Researcher: The target is the quinol monooxygenase YgiN from Bacteroidota, and the binder is an antibody Fv, numbered sequentially along each chain.

Target sequence: MIVYLTAVVKSKPGKSELLKSLLFELVSHSIKENACLQYELHQSSDDENVFIFHEEWASTEGLALHNSQPHLKAFVEKSAGILDGGFNIYKTNKIS

Starting design: VH: QVQLVQSGAEVKKPGASVKVSCKAFGYSSTTYHIHWVRQAPGQGLEWVGWIFFLLGTTNYAQKFQGRVTMTRDTSISTAYMELSRLRSDDTAVYYCARRVQRSGDELLRVYWGQGTMVTVSS VL: DIQMTQSPSSVSASVGDRVTIACRASQSVGISLNWYQQRPGKAPQLLIYAASNLQSGVPSRFSGSGSGTDFTLTINSLQPEDFATYYCQQNYGDTYTFGGGTKLEIK

The predicted pose of the binder on its target:
């Protein structure tokens, strides 16, 4: 069963370009994962510090593997000082 | 439709270099990898490496470190693989490949170029 | 680089038979394991992704199983069009590797 996620992450003021570069690296590694069906990164047009992922994973096992990957751990470590809060993750059902 | 078109066959002498191109059609972004895979006559598939088109970052199979260079030109949607100091056992068909991520209800697919035969002979 | 060991290297079977192909990784790859089918003179085609997910358009007689280091491709009720070479391929981490291939011949 496909897992649908929306993840919201925000940088501290003045850190949006640094966060963007780290997110591009995360995108590179994530879209190579076999279970990754979609991994789109958008930046808010209203707030340059806000970034949104639209994700689809082939299974809950695939998502669990993603969450344990070294590149995700590396991103968490590298971004710790530049995030405004944590990730807001919304597991969703497709209703249309 | 996504399509990958490769440059034509090459004949090279040992010690020379070869540069194979892979032009992508039907793409609207640079957020993807181009993989290079080769297959010697009668042999199995061998992964050579990938290039991430957006950043130009690369990763190569250990066997090819120091002999392969992958580059790309985003303005013409083309990836390149250059293999140097060629030997006879580099004779193979070289494929480029791209995994297209699912978008909405569209299917996940892997697209392959038609292959480029590289022959290394003395 | 993660080594992928595939067995058998070839198999000969009759239409209607069940065939099982094994793939072993030198370290855990979780479910980051694909199966490709390659017909003579053609580029490989993705058959199964994430160990067990059938690519769209692949007949249900194909199935994949396993996780970690040990994986299996199963073809139930072989058909004449299944004559091909099958490769497993891991995509865990930064480098990819293919298994050595299994040539399936139909009697």
């Amino acid at each position: 069963m496909i897992v649908y996620l929306t993840a919201v992450v925000k940088s501290k003021p003045g850190k949006s370009e640094l966060l963007k570069s780290l997110l591009f690296e995360l995108v590179s590694h994530s879209i190579k994962e076999n279970a990754c069906l979609q991994y789109e990164l958008h930046q808010s047009s209203d707030d340059e510090n806000v970034f949104i992922f639209h994700e689809e994973w082939a299974s809950t096992e695939g998502l669990a593997l993603h969450n344990s990957q070294p590149h995700l751990k590396a991103f968490v470590e590298k971004s710790a000082g530049i995030l405004d809060g944590g990730f807001n993750i919304y597991k969703t059902n497709k209703i249309s | 439709q996504v399509q990958l078109v490769q440059s034509g066959a090459e004949v090279k002498k040992p010690g020379a270099s070869v540069k194979v191109s892979c032009k992508a059609f039907g793409y609207s972004s640079t957020t993807y990898h181009i993989h290079w895979v080769r297959q010697a006559p009668g042999q199995g598939l061998e992964w050579v490496g990938w290039i991430f088109f957006l950043l130009g970052t690369t990763n190569y199979a250990q066997k090819f470190q120091g002999r392969v260079t992958m580059t790309r030109d985003t303005s013409i949607s083309t990836a390149y693989m250059e293999l140097s100091r060629l030997r006879s056992d580099d004779t193979a068909v070289y494929y480029c490949a791209r995994r297209v991520q699912r978008s909405g209800d569209e299917l996940l697919r892997v697209y392959w170029g038609q292959g480029t035969m590289v022959t290394v002979s003395s | 680089d993660i080594q992928m060991t595939q067995s058998p290297s070839s198999v000969s079977a009759s239409v209607g038979d069940r065939v099982t192909i094994a793939c072993r990784a030198s370290q855990s790859v979780g479910i980051s394991l694909n199966w490709y089918q390659q017909r003579p003179g053609k580029a490989p085609q993705l058959l199964i992704y994430a160990a067990s997910n059938l690519q769209s358009g692949v007949p249900s007689r194909f199935s994949g199983s396993g996780s970690g280091t040990d994986f299996t491709l199963t073809i139930n009720s072989l058909q004449p069009e299944d004559f091909a070479t099958y490769y497993c391929q891991q995509n865990y981490g930064d480098t990819y590797t293919f298994g050595g291939g299994t040539k399936l011949e139909i009697k």

What is the site like?

Modeller: It centres on the target helix spanning F24 to K32, the following loop, and strand residue L37. Heavy H33, W50, F52, L54 and L55 cover the helix, heavy R99 hydrogen-bonds to the loop backbone, and heavy R102 forms a salt bridge with target E56. All structures and binding outcomes here are computed rather than measured.

Researcher: What happens with heavy T31N and D105G?

Modeller: The mutant ranks worse, so the start remains the baseline. Heavy T31 grazes target V27 and I31, while heavy D105 has no stable partner. The mutant cannot be placed reliably, leaving the cause open.

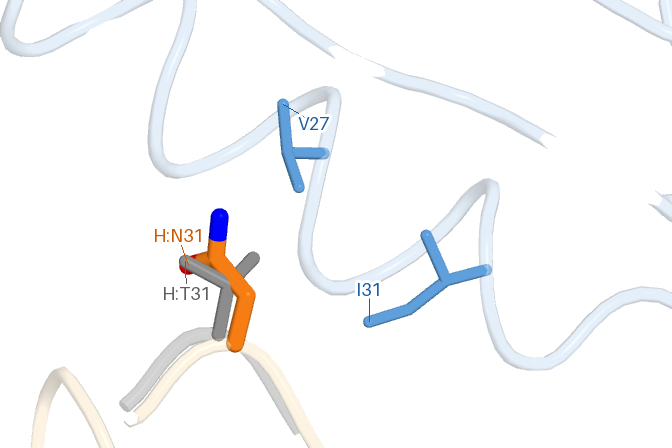
Heavy T31N beside target V27 and I31, with the old side chain gray, the new one orange and target residues blue. The close-ups each come from a single predicted structure, whose polar contacts are dashed; the text follows the consensus of the predictions, so the two can differ.

Researcher: And heavy F52Y with light Y49L?

Modeller: Computed binding is essentially unchanged, and neither is kept. Either ring at heavy 52 rests against target S28. Light 49 shifts from target L37 to N34, and light Y92 loses its packing against target Q69.

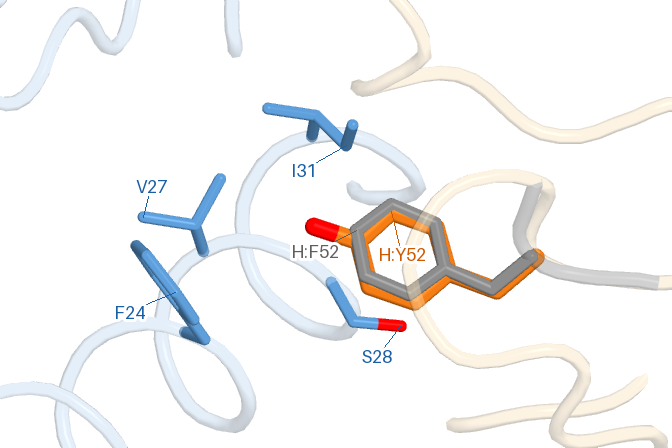
Heavy F52Y with target F24, V27, S28 and I31.

Researcher: What about heavy L108N?

Modeller: It is expected to enhance affinity and becomes the baseline. Leucine only brushes target L37, whereas asparagine lies against target N34 and hydrogen-bonds to its backbone and side chain. That polar match apparently outweighs the light chain's lost contact with target E61 and lost hydrogen bonds to target K32 and N34.

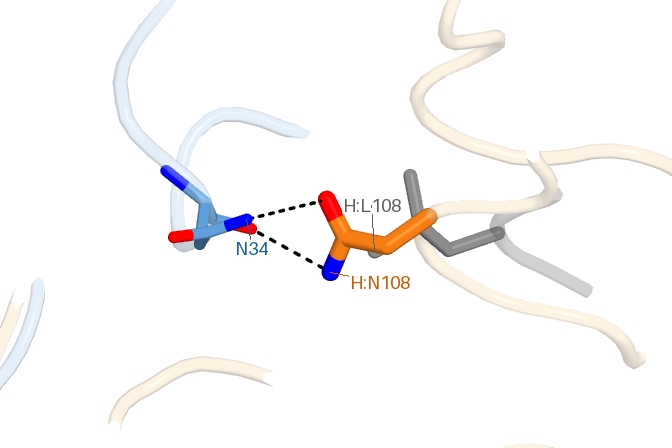
Heavy L108N beside target N34, with the old binder laid onto the new pose.

Researcher: How does heavy T31N fare with heavy L107D?

Modeller: Computed binding goes down, and the baseline stands. Heavy L107 leans on target L37, a hydrophobic partner that probably suits aspartate poorly. But no dependable pose emerges, and T31N, near target V27 and I31, again appears in a losing mutant, so either could be responsible.

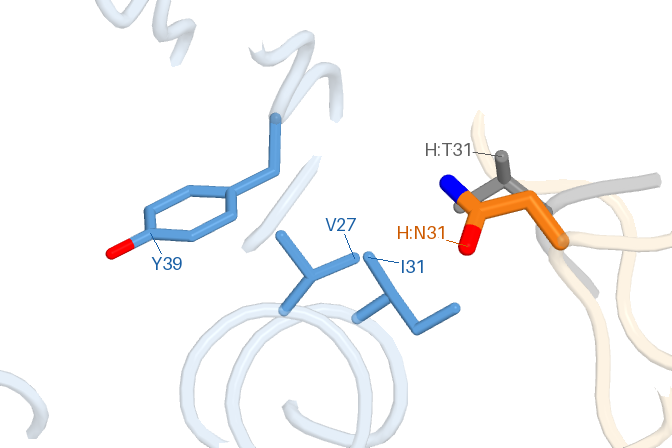
Heavy T31N with target V27, I31 and Y39.

Researcher: And heavy F52T alone?

Modeller: It ranks far worse and is dropped. Phenylalanine covers target S28, while the mutant's placement is uncertain. Since tyrosine is tolerated, the helix seems to need a broad ring here, which threonine lacks.

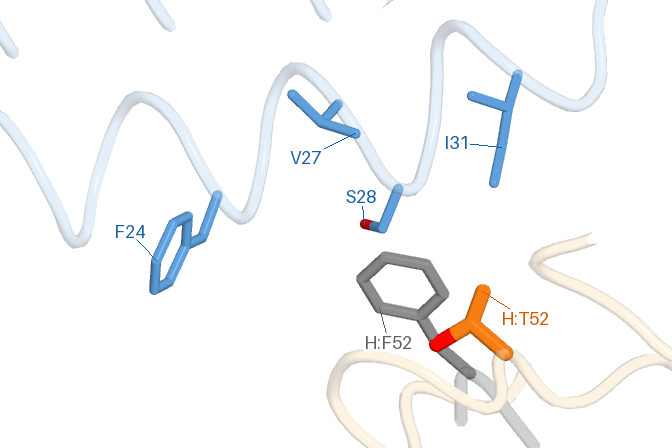
Heavy F52T near target F24, V27, S28 and I31.

Researcher: What do heavy R102S and L107V do?

Modeller: The pair is predicted to be tolerated, without displacing the baseline. Serine gives up the salt bridge to target E56 and just reaches target L37, against which valine still packs. New hydrogen bonds from heavy Q101 and light N91 to the target backbone may compensate.

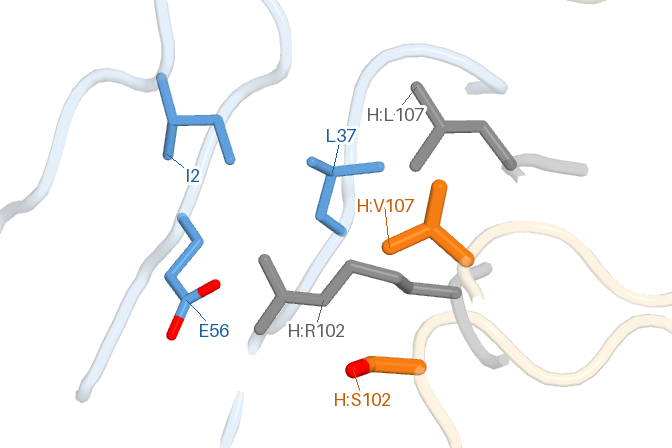
Heavy R102S and L107V with target I2, L37 and E56.

Researcher: What about heavy H33S?

Modeller: Computed binding drops sharply, so histidine stays. It hydrogen-bonds to target S28 and nestles against S28, I31 and K32. Serine is probably too small to do both, though the mutant yields no trustworthy structure.

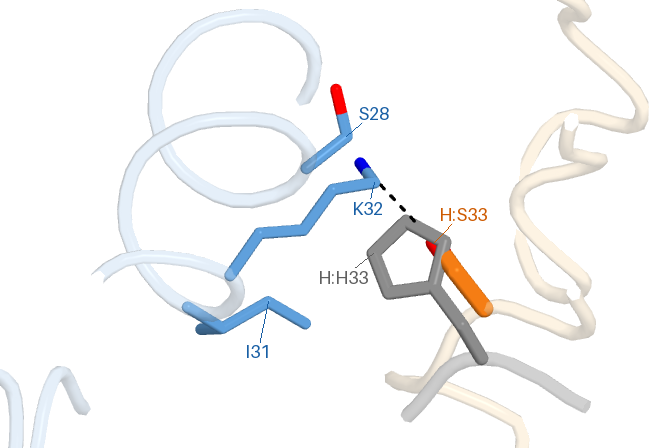
Heavy H33S with target S28, I31 and K32.

Researcher: And heavy F52H with heavy R99V?

Modeller: This mutant is far inferior by the score and is discarded. Valine's side chain cannot replace arginine's hydrogen bonds to the backbone of target I31 and E33, and histidine offers target S28 a smaller, more polar ring. The pose is unresolved, and the two effects cannot be separated.

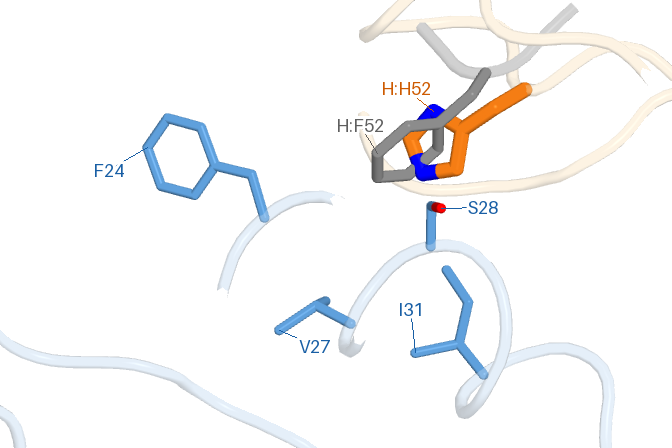
Heavy F52H beside target F24, V27, S28 and I31.

Researcher: How about heavy R99K with light Y92L?

Modeller: Computed binding goes up, and both join the baseline. Lysine bonds to the backbone of target I31 and K32 instead of I31 and E33. Light 92 gives up faint contacts with target Q69 and P70. Heavy Q101 gains a bond to the target I31 backbone, while heavy N108 loses its bond to the target N34 side chain. Neither mutation can take sole credit.

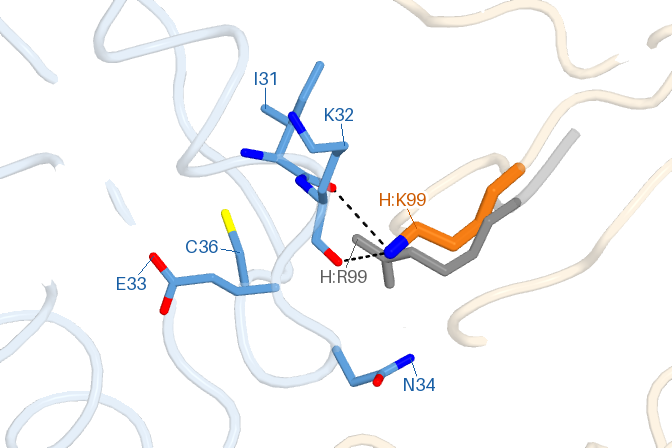
Heavy R99K with target I31, K32, E33, N34 and C36.

Researcher: What does heavy H33Q do?

Modeller: It is predicted to be very damaging and is rejected. Histidine's fit against target S28, I31 and K32 gives way to an uncertain pose. Glutamine, like serine, can hydrogen-bond, so the ring's shape probably matters too.

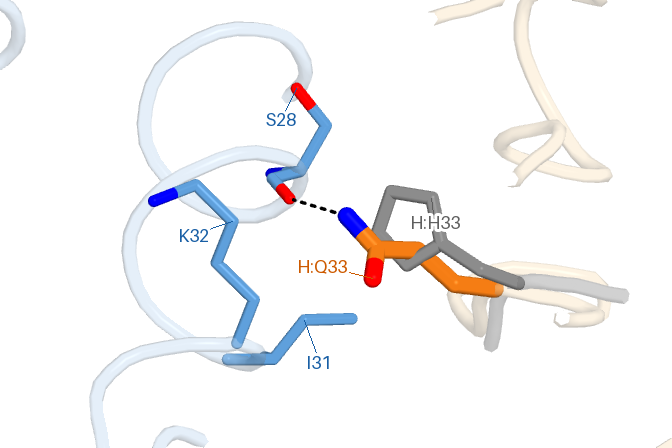
Heavy H33Q near target S28, I31 and K32.

Researcher: And heavy Y32H, K99R and N108G together?

Modeller: They are expected to reduce affinity, so the baseline holds. Heavy 32 skims target I31 either way. Arginine bonds to target N34 in place of the I31 and K32 backbone, glycine loses asparagine's hold on target N34, and heavy Q101 shifts its packing from target L37 to I31. The lost backbone bonds are a plausible cause.

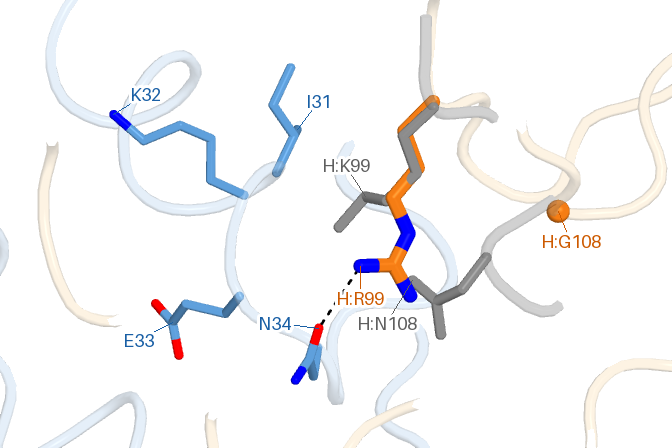
Heavy K99R and N108G with target I31, K32, E33 and N34.

Researcher: What about heavy Q101N?

Modeller: It ranks better and is carried forward. Asparagine keeps the bond to the target I31 backbone and the contact with target L37, and adds a bond to the target C36 backbone. The shorter side chain seems to position its amide to bridge helix and loop.

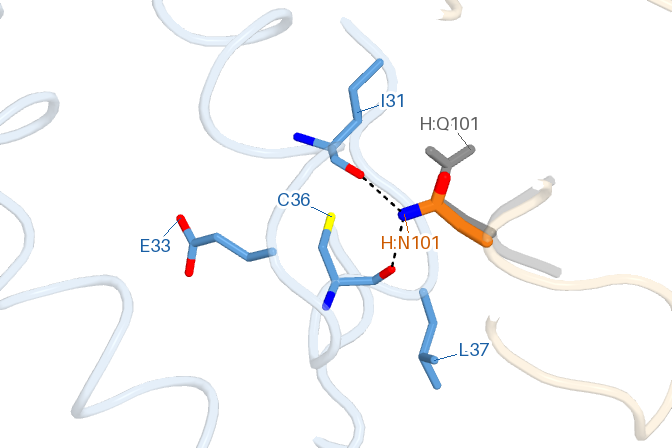
Heavy Q101N with target I31, E33, C36 and L37.

Researcher: How do heavy K99R, S103I and N108L fare?

Modeller: Computed binding falls steeply, and none is kept. Arginine bonds extensively to the backbone of target K32, E33, N34 and C36, but lacks lysine's bond to target I31. Leucine abandons target N34, and heavy 103 has no lasting contact either way. Losing heavy N108 is a likely contributor, though the contacts do not explain so large a fall.

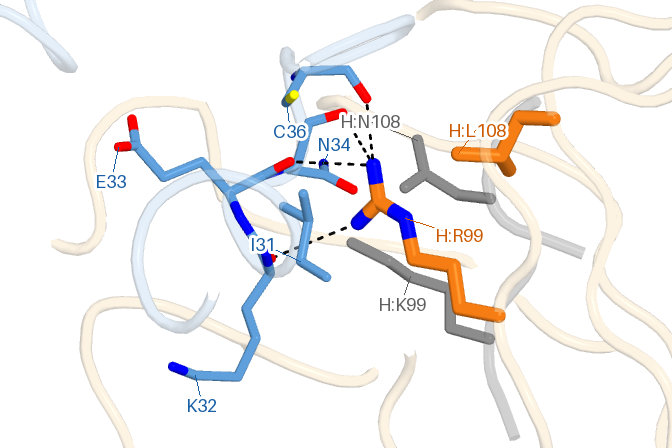
Heavy K99R and N108L with target I31, K32, E33, N34 and C36.

Researcher: And heavy S103Q with light G30E and T95V?

Modeller: This mutant is superior by the score and becomes the baseline. Light E30 reaches target L65, where glycine has no side chain to offer, and heavy H33 gains a bond to the target S28 backbone. Heavy 103 and light 95 make no consistent contact before or after. Glutamate may explain the gain, but no mutant isolates it.

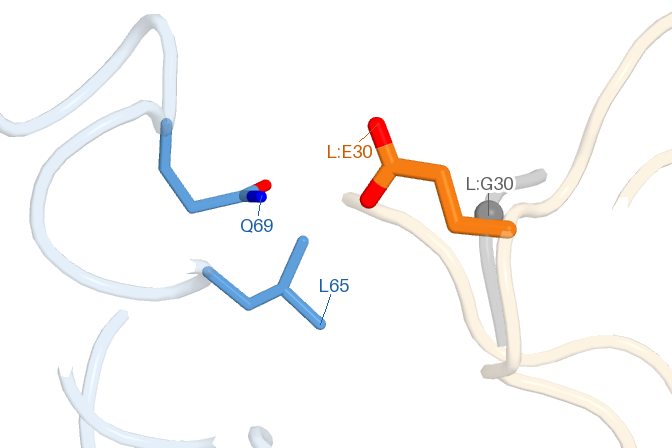
Light G30E with target L65 and Q69.

Researcher: What about heavy L55T and N101F?

Modeller: The pair ranks worse and is left out. Threonine keeps contact with target F24 but loses E25. Phenylalanine lies against target I31 and L37 but cannot make asparagine's backbone bonds. Heavy K99 also loses its bond to target K32, and heavy N108 its packing against target N34. A new bond between light N34 and target N34 apparently fails to compensate.

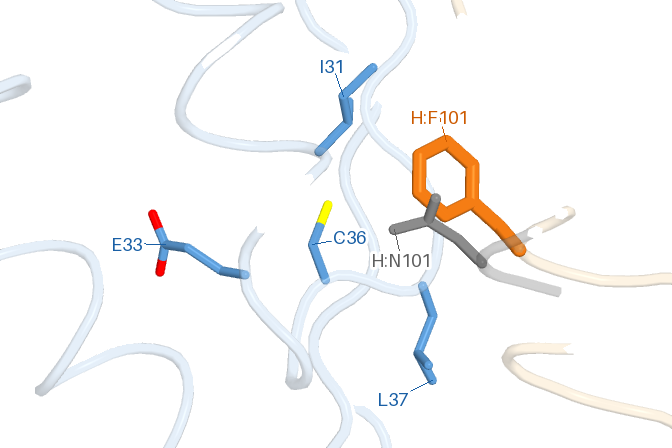
Heavy N101F with target I31, E33, C36 and L37.

Researcher: Which design is best overall?

Modeller: The one carrying heavy R99K, Q101N, S103Q and L108N with light G30E, Y92L and T95V. It ranks far better than the start, and its interface is confidently predicted.

Final design: VH: QVQLVQSGAEVKKPGASVKVSCKAFGYSSTTYHIHWVRQAPGQGLEWVGWIFFLLGTTNYAQKFQGRVTMTRDTSISTAYMELSRLRSDDTAVYYCARKVNRQGDELNRVYWGQGTMVTVSS VL: DIQMTQSPSSVSASVGDRVTIACRASQSVEISLNWYQQRPGKAPQLLIYAASNLQSGVPSRFSGSGSGTDFTLTINSLQPEDFATYYCQQNLGDVYTFGGGTKLEIK

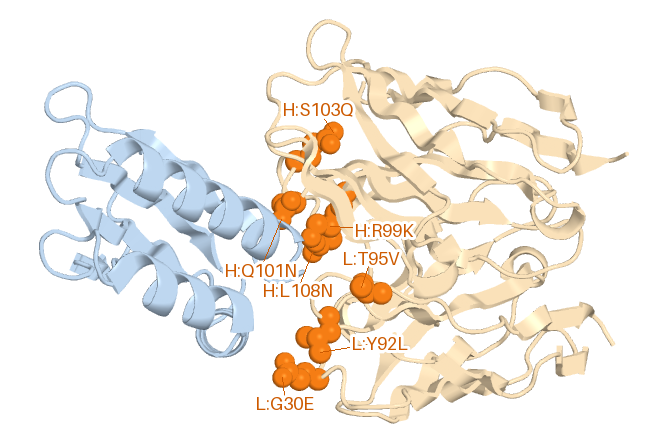
The whole final complex, with the target pale blue, the binder pale orange and side chains that differ from the start as orange spheres.

Researcher: So what does this target want from a binder?

Modeller: The predictions favor rings against its helix: histidine at heavy 33 and phenylalanine or tyrosine at heavy 52, flanked by heavy W50, L54 and L55. Where the helix turns into the loop, they favor side chains that hydrogen-bond to the target backbone. Asparagines at heavy 101 and 108 have the clearest support, while lysine at heavy 99 is supported only in combination.

Around this core, heavy L107 meets target L37, light E30 meets target L65, and light D94 pairs with target H29 and K32. The salt bridge from heavy R102 appears dispensable. The predictions argue against serine or glutamine at heavy 33 and threonine at heavy 52. From combined mutations, they also caution against asparagine at heavy 31, aspartate at heavy 107, and giving up the polar side chains at heavy 99, 101 and 108.